# Fitting an antibody Fv to O58714

A lone tryptophan stands among many charged side chains at the binding site, a patch of helices and strands on the target, UniProt O58714.

Target: MRVDLNSDLGESFGRYKLGLDEEVMKYITSANVACGWHAGDPLVMRKTVRLAKENDVQVGAHPGYPDLMGFGRRYMKLTPEEARNYILYQVGALYAFAKAEGLELQHVKPHGALYNAMVKEEDLARAVIEGILDFDKDLILVTLSNSRVADIAEEMGLKVAHEVFADRAYNPDGTLVPRGRPGAVIEDKEEIAERVISMVKDGGIRAINGEWVDLKVDTICVHGDNPKAVEITSYIRKVLEEEGVKIVPMKEFI

Starting binder: VH: EVQLLESGGGLVQPGGSLRLSCAASGFTFSDYAMSWVRQAPGKGLEWVSSISGRGGKTYYADSVKGRFTISRDNSKNTLYLQMNSLRAEDTAVYYCAKDLRYYPSGYFDYWGQGTTVTVSS VL: QAVLTQPASLSASPGASASLTCTLRSGINVGTYYIYWYQQKPGSPPQYLLRYKSDSDKQQGSGVPSRFSGSKDASANAGILLISGLQSEDEADYYCMIWHSSAWVFGGGTKLTVL

Predicted structure:
């Protein structure tokens, strides 16, 4: 059994520092590096790519809406042409820093509201996938496990990594329960560990209402926002290794 | 080749305690949830308790909450049921059952032969 | 009120079909549940037969003959185990089970007699 661990990094901007990138980098296999639109800037991007190189972590683009003030978490209506070229631009921008460090890109994971909007809007999903394909057909799209986005990407010839969230409750239909609802976010590290093991070993978990949700598990989203998040990430890795799960970059098995 | 062998049953007075064991072989024990199911003489099946593969998640029937504790020792391939404050209505054959999944799912695909617990003054 | 209700007994002839019901109490909708079925012969532990939620979401136990099948009767709020082509070895107790309120719940069981 094998799985990738991914985390969002490079989210500092100017004088503002976000996240504990140096600490979380020790425990992940794939880094989603902000591309300067929702977070990050050219100096942060170069530094984050170098940090990933130093830790033997694979680099991917983390493109988002052009919404620095909202951290890319506010929905923005885009035309298909805008979405396609916004993705191409951001992926290309991050690639420049990867190339400067002698690296290739492994993957693309859309950020925040864009990630969620693609699950609901097929035309948007197609446009984003076209932008990735315009850049490099061998990139891997990271998207919600068993989603329609994953199906569309496969139909269009783009590799897909199915992503799961051990710290978020699921609805029976495989979508995430919105934050702010009772039980939507799981904070106990032992409960998160049980969930992640079930996702990997059983191919699913129980939804918030008790129904079983089937999940395909290629990558697990982990966090490095603060010391508690890094501790949970470290624990997830430890528990998976104890259970005999190989933690390797998604490119080794996708 | 999956084998489950219960032991530890016997005669006990009301208010007493017993510890049941279930020795497992023929499968990777830590990969699967385990359960206890009991059957009183001449009666139907009653689920008692379940435990996930590494033991981090447990469930109990209301009739046994606070009195029974399920546990497992994955280094010894053994499931346990600690039964305290026993009552006459706990008199039953106790079966050890293997789940098909790591998390308790209700697929009890293999059962042991059972061990008899009699609670009588 | 019991969560699951099964008839205590049912008789049928060899070669006929038997339809065993498992009725959920009012306030619980059969449509949203996996209904698990177990067979138990005298002196033996139970054996898993199958589970049924819908025709697209069902599972047969390993080695269980295809003449055993599951279904639901929504108007009766019941799960159904159908046994066709009854054989003498089908004489047994049959239990249904669901996951409800963080607990596995068995029905009271039905004794099937094959005459």

Structures and outcomes alike come from computation, not measurement. Numbering is sequential along each chain. Binder residues are marked heavy or light, and the rest are the target's. The reference is the best design so far.

## Round 1

The swaps are heavy Y103->W/light S102->Y. Heavy Y103 rests on S198 and hydrogen-bonds to D202 through its backbone; light S102 has no stable partner. The variant is predicted to bind about as tightly as the reference, which stays.

The tryptophan keeps both contacts and adds E194, R195, I205, R206 and W212, while the new tyrosine reaches I208 and G210. Broader contact alone apparently brings no gain.

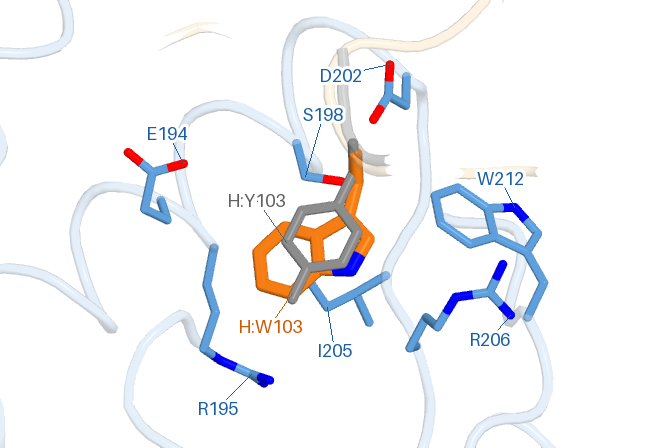
Heavy Y103->W, old side chain gray and new orange, with target residues including S198, D202 and W212 in blue. Here and below, any dashes link polar atoms that lie close in one sampled model; only those that persist from model to model count as bonds in the text.

## Round 2

Heavy G55->S/light Y34->E/light S102->Y replaces three residues without lasting contacts. The computed verdict is strongly destabilizing for binding.

No reliable pose emerges. CDR-H2 may need glycine's backbone freedom, though that swap is not isolated.

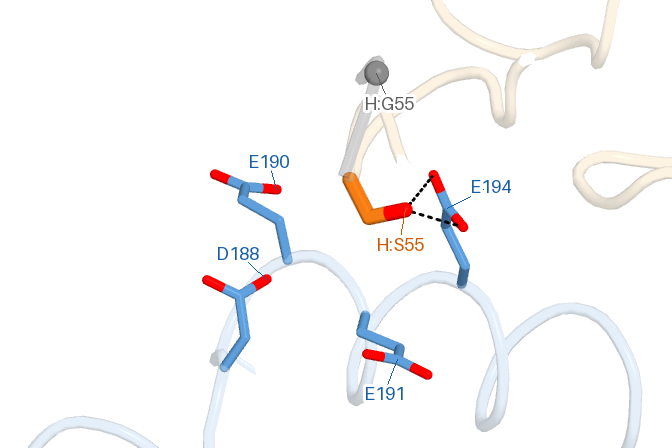
Heavy G55->S near D188, E190, E191 and E194, with the old binder overlaid on the new pose.

## Round 3

In heavy S105->T/light Y34->E/light S102->Y, only heavy S105 starts in contact, grazing R206. Modelled binding is judged better, and this becomes the reference.

The threonine lies against W212, perhaps helped by its extra methyl group. The tyrosine brushes I208, and the glutamate finds no partner. Credit cannot be divided, but tolerance of both light swaps points to heavy G55->S as the trouble in round 2.

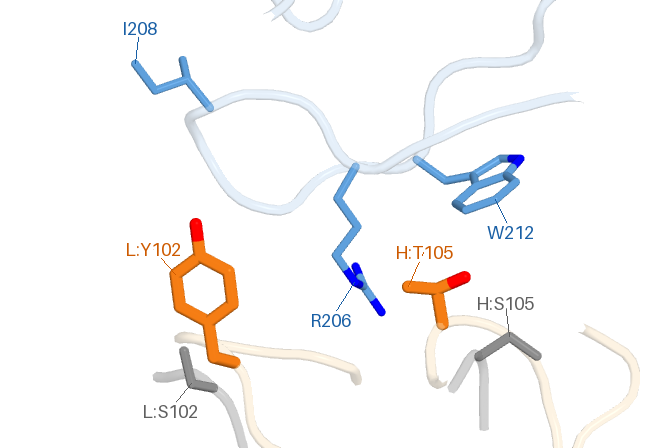
Heavy S105->T/light S102->Y with R206, I208 and W212.

## Round 4

Heavy S35->H/light K53->R changes a serine without target contacts and the lysine salt-bridged to E211. The pair reduces predicted affinity.

The arginine keeps the bridge and presses against E211, while the histidine stays off the target. These contacts do not explain the loss.

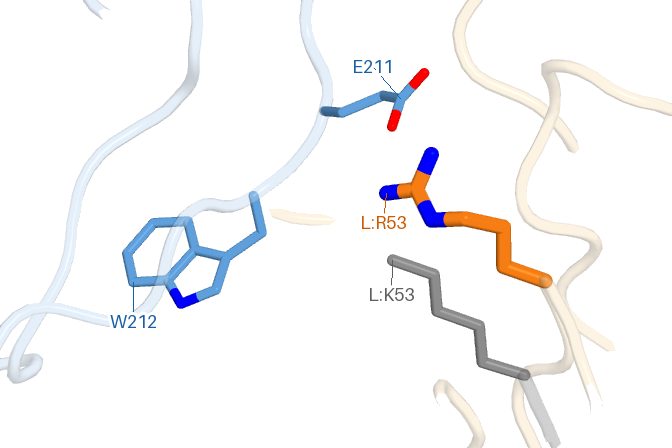
Light K53->R with E211 and W212.

## Round 5

Heavy T105->S/light D57->R replaces the threonine on W212 and an unengaged CDR-L2 aspartate. It is predicted to be detrimental to binding.

The serine's backbone bonds to R206, the arginine pairs with D214, and light W104 meets R206. Lost W212 packing may outweigh these gains, or the added positive charge may be unwelcome.

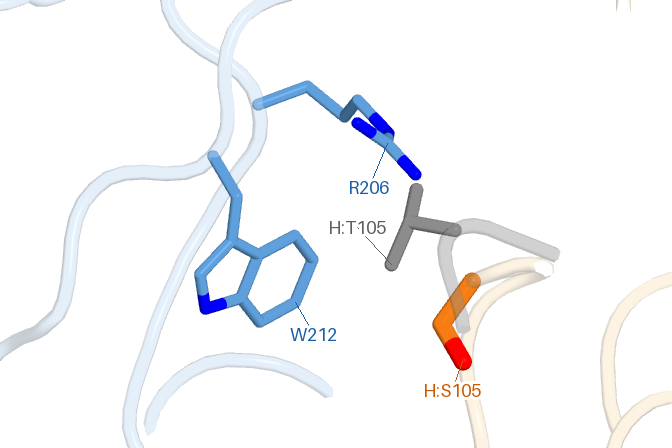
Heavy T105->S with R206 and W212.

## Round 6

Heavy T105->S/light S101->D/light Y102->S alters the same threonine, a serine without a partner and the tyrosine skimming I208. Predicted recognition is better, giving a new reference that differs from the start only by light Y34->E/light S101->D.

Heavy S105 grazes R206, and neither light position holds a contact. Threonine packing on W212 is therefore dispensable. The added negative charge might complement R206 from a distance.

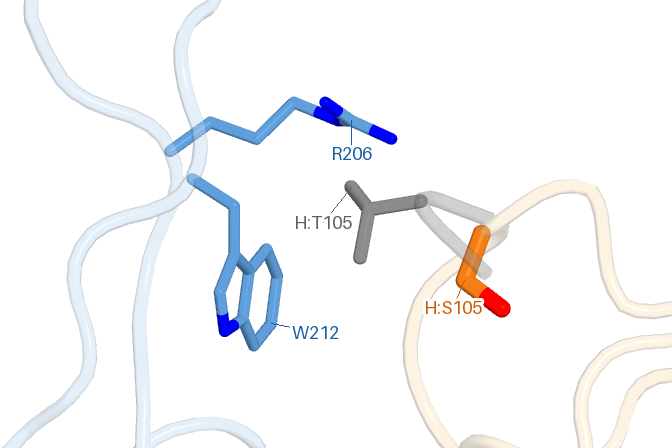
Heavy T105->S beside R206 and W212.

## Round 7

Heavy G56->I/heavy R101->N/light W99->Y replaces a glycine whose backbone bonds to E194, an arginine lying on D202 and W212, and a tryptophan against R206. The result is a looser predicted binder.

The pose changes: isoleucine meets target E54, N55 and D56, asparagine meets E252, and tyrosine sits by E241 and G244 to K246. Changing three anchors together probably undermines the original fit.

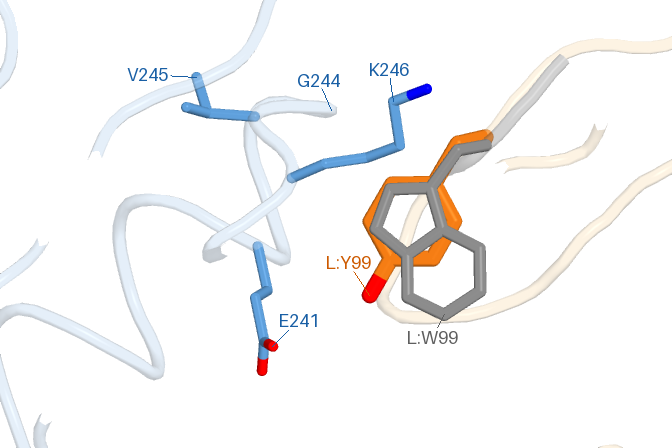
Light W99->Y with E241, G244, V245 and K246, the old binder overlaid on the new pose.

## Round 8

Heavy Y107->A/light D101->S/light S102->Y involves no residue in regular contact with the target. The modelled effect on binding is strongly destabilizing.

The new tyrosine just reaches I208, which explains little. Heavy Y107 may brace CDR-H3 in a way alanine cannot, but the light swaps also undo part of round 6.

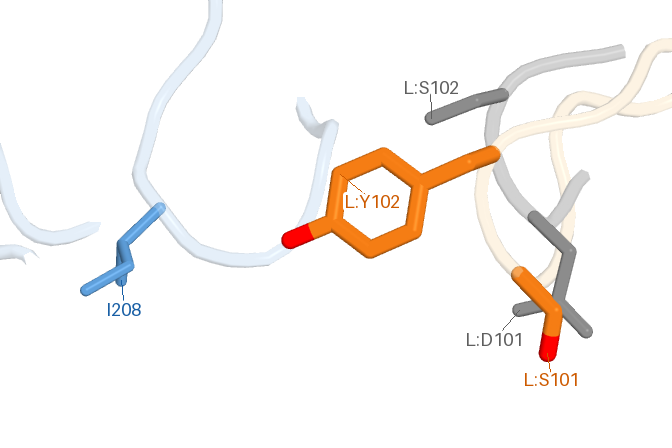
Light D101->S/light S102->Y with I208.

## Round 9

Heavy S35->H/heavy F108->M/heavy Y110->V changes one CDR-H1 and two CDR-H3 residues, all without target partners. Computed binding is judged slightly better, and all three carry forward into the reference.

The replacements form no stable contacts either, so any benefit is presumably indirect, perhaps through how CDR-H3 is seated.

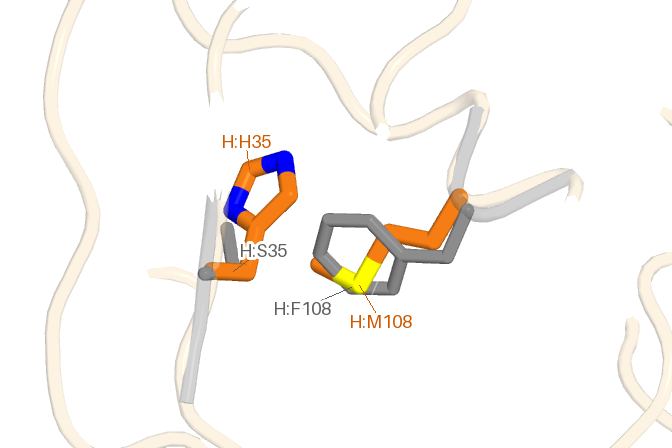
Heavy S35->H/heavy F108->M, with no target residue close enough to draw.

## Round 10

Heavy Y59->W/heavy M108->F/heavy V110->Y enlarges a CDR-H2 ring and restores two aromatics, all at noncontacting positions. The combination slightly reduces expected affinity.

None engages the target. Heavy P104 gains a backbone bond to R206, but heavy R54 loses its bridges to E242 and E243, a plausible cost.

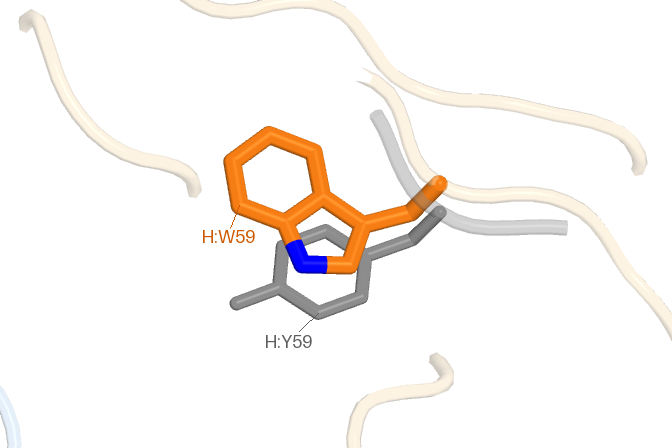
Heavy Y59->W, with no target residue in drawing range.

## Round 11

Heavy S50->A/heavy M108->F/heavy V110->Y again changes residues that leave the target alone. It is predicted to be slightly detrimental.

No new contacts appear. The resemblance to round 10 suggests that the shared reversions carry a small penalty.

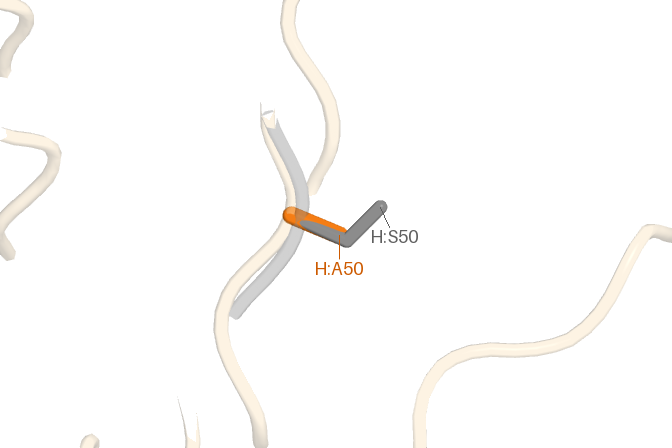
Heavy S50->A, with no target residue near enough to show.

## Round 12

The swaps are heavy D31->S/light T32->Y/light W99->N. The aspartate bridges to K201 while close to like-charged E243, the threonine grazes E211, and the tryptophan lies against R206. Predicted recognition is far poorer.

Serine hydrogen-bonds to K201, tyrosine leans on E211, and asparagine still meets R206. Among other shifts, heavy R54 loses its E243 bridge, heavy Y102 leaves K201, and heavy R101 nears like-charged R206. Lost charge pairing and a smaller surface against R206 could both contribute.

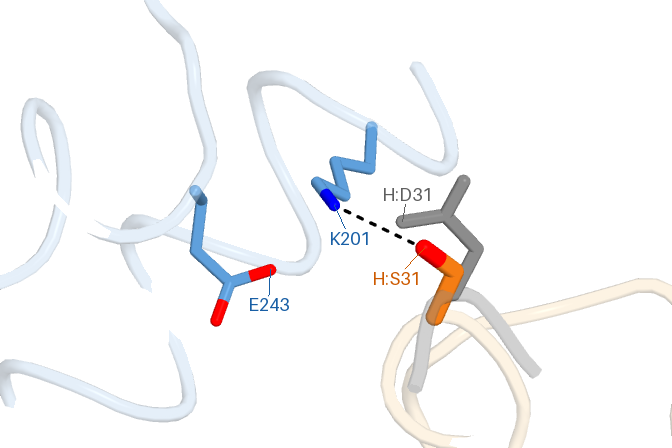
Heavy D31->S with K201 and E243.

## Round 13

Heavy Y103->W/heavy M108->F/heavy V110->Y revisits the tyrosine on S198 and D202, plus two noncontacting residues. The variant is modelled as about as tight a binder as the reference, which stays.

Tryptophan adds E194, R195 and W212, while heavy K57 leaves E194. As in round 1, the larger ring seems tolerated, and here it may offset the reversions.

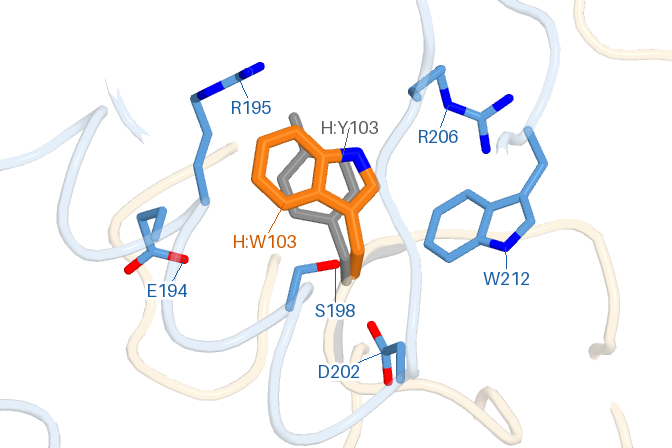
Heavy Y103->W with E194, S198, D202 and W212 among its target neighbours.

## Round 14

Heavy G56->H/light T32->N replaces the glycine bonded to E194 and the threonine brushing E211. The computed verdict is destabilizing for binding.

Histidine rests against E194 without the backbone bond, and asparagine still only brushes E211. Despite some new contacts elsewhere, heavy R54 loses both salt bridges and heavy K57 leaves E194. Bulk here probably displaces CDR-H2, consistent with round 7.

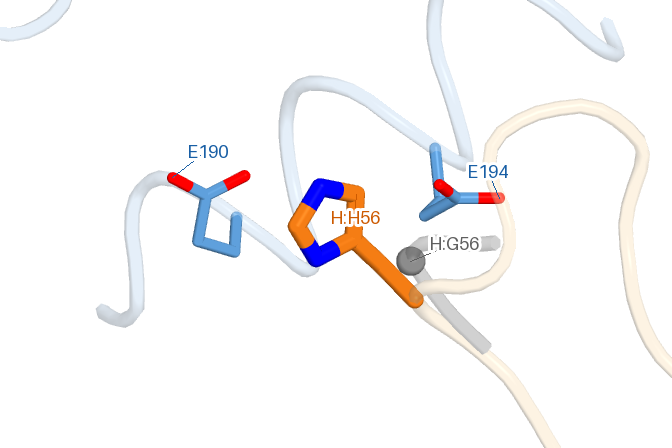
Heavy G56->H with E190 and E194.

## What the target wants

The best design comes from round 9: VH: EVQLLESGGGLVQPGGSLRLSCAASGFTFSDYAMHWVRQAPGKGLEWVSSISGRGGKTYYADSVKGRFTISRDNSKNTLYLQMNSLRAEDTAVYYCAKDLRYYPSGYMDVWGQGTTVTVSS VL: QAVLTQPASLSASPGASASLTCTLRSGINVGTYEIYWYQQKPGSPPQYLLRYKSDSDKQQGSGVPSRFSGSKDASANAGILLISGLQSEDEADYYCMIWHDSAWVFGGGTKLTVL

It carries heavy S35->H/heavy F108->M/heavy Y110->V and light Y34->E/light S101->D. Its predicted binding is far better than the start's, although none of these residues steadily touches the target.

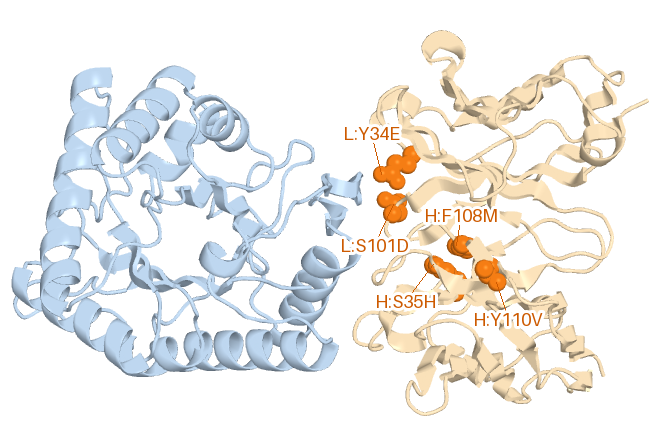
The final complex, target pale blue and binder pale orange, with side chains changed from the start as orange spheres.

The predictions favor complementary charges: heavy D31 for K201, heavy R54 for E242 and E243, and light K53 for E211. They favor aromatics at heavy Y102 and heavy Y103 along the helix from E194 to D202, and at light W99 against R206, with the long heavy R101 side chain on D202 and W212. Small residues, heavy S52 and heavy G56, supply hydrogen bonds to E194.

Since swaps come in groups, the cautions are inferences: avoid replacing the glycines heavy G55 and heavy G56, shrinking heavy Y107 or light W99, or neutralizing heavy D31. The predictions favor preserving this core and tuning its surroundings over simply adding contacts.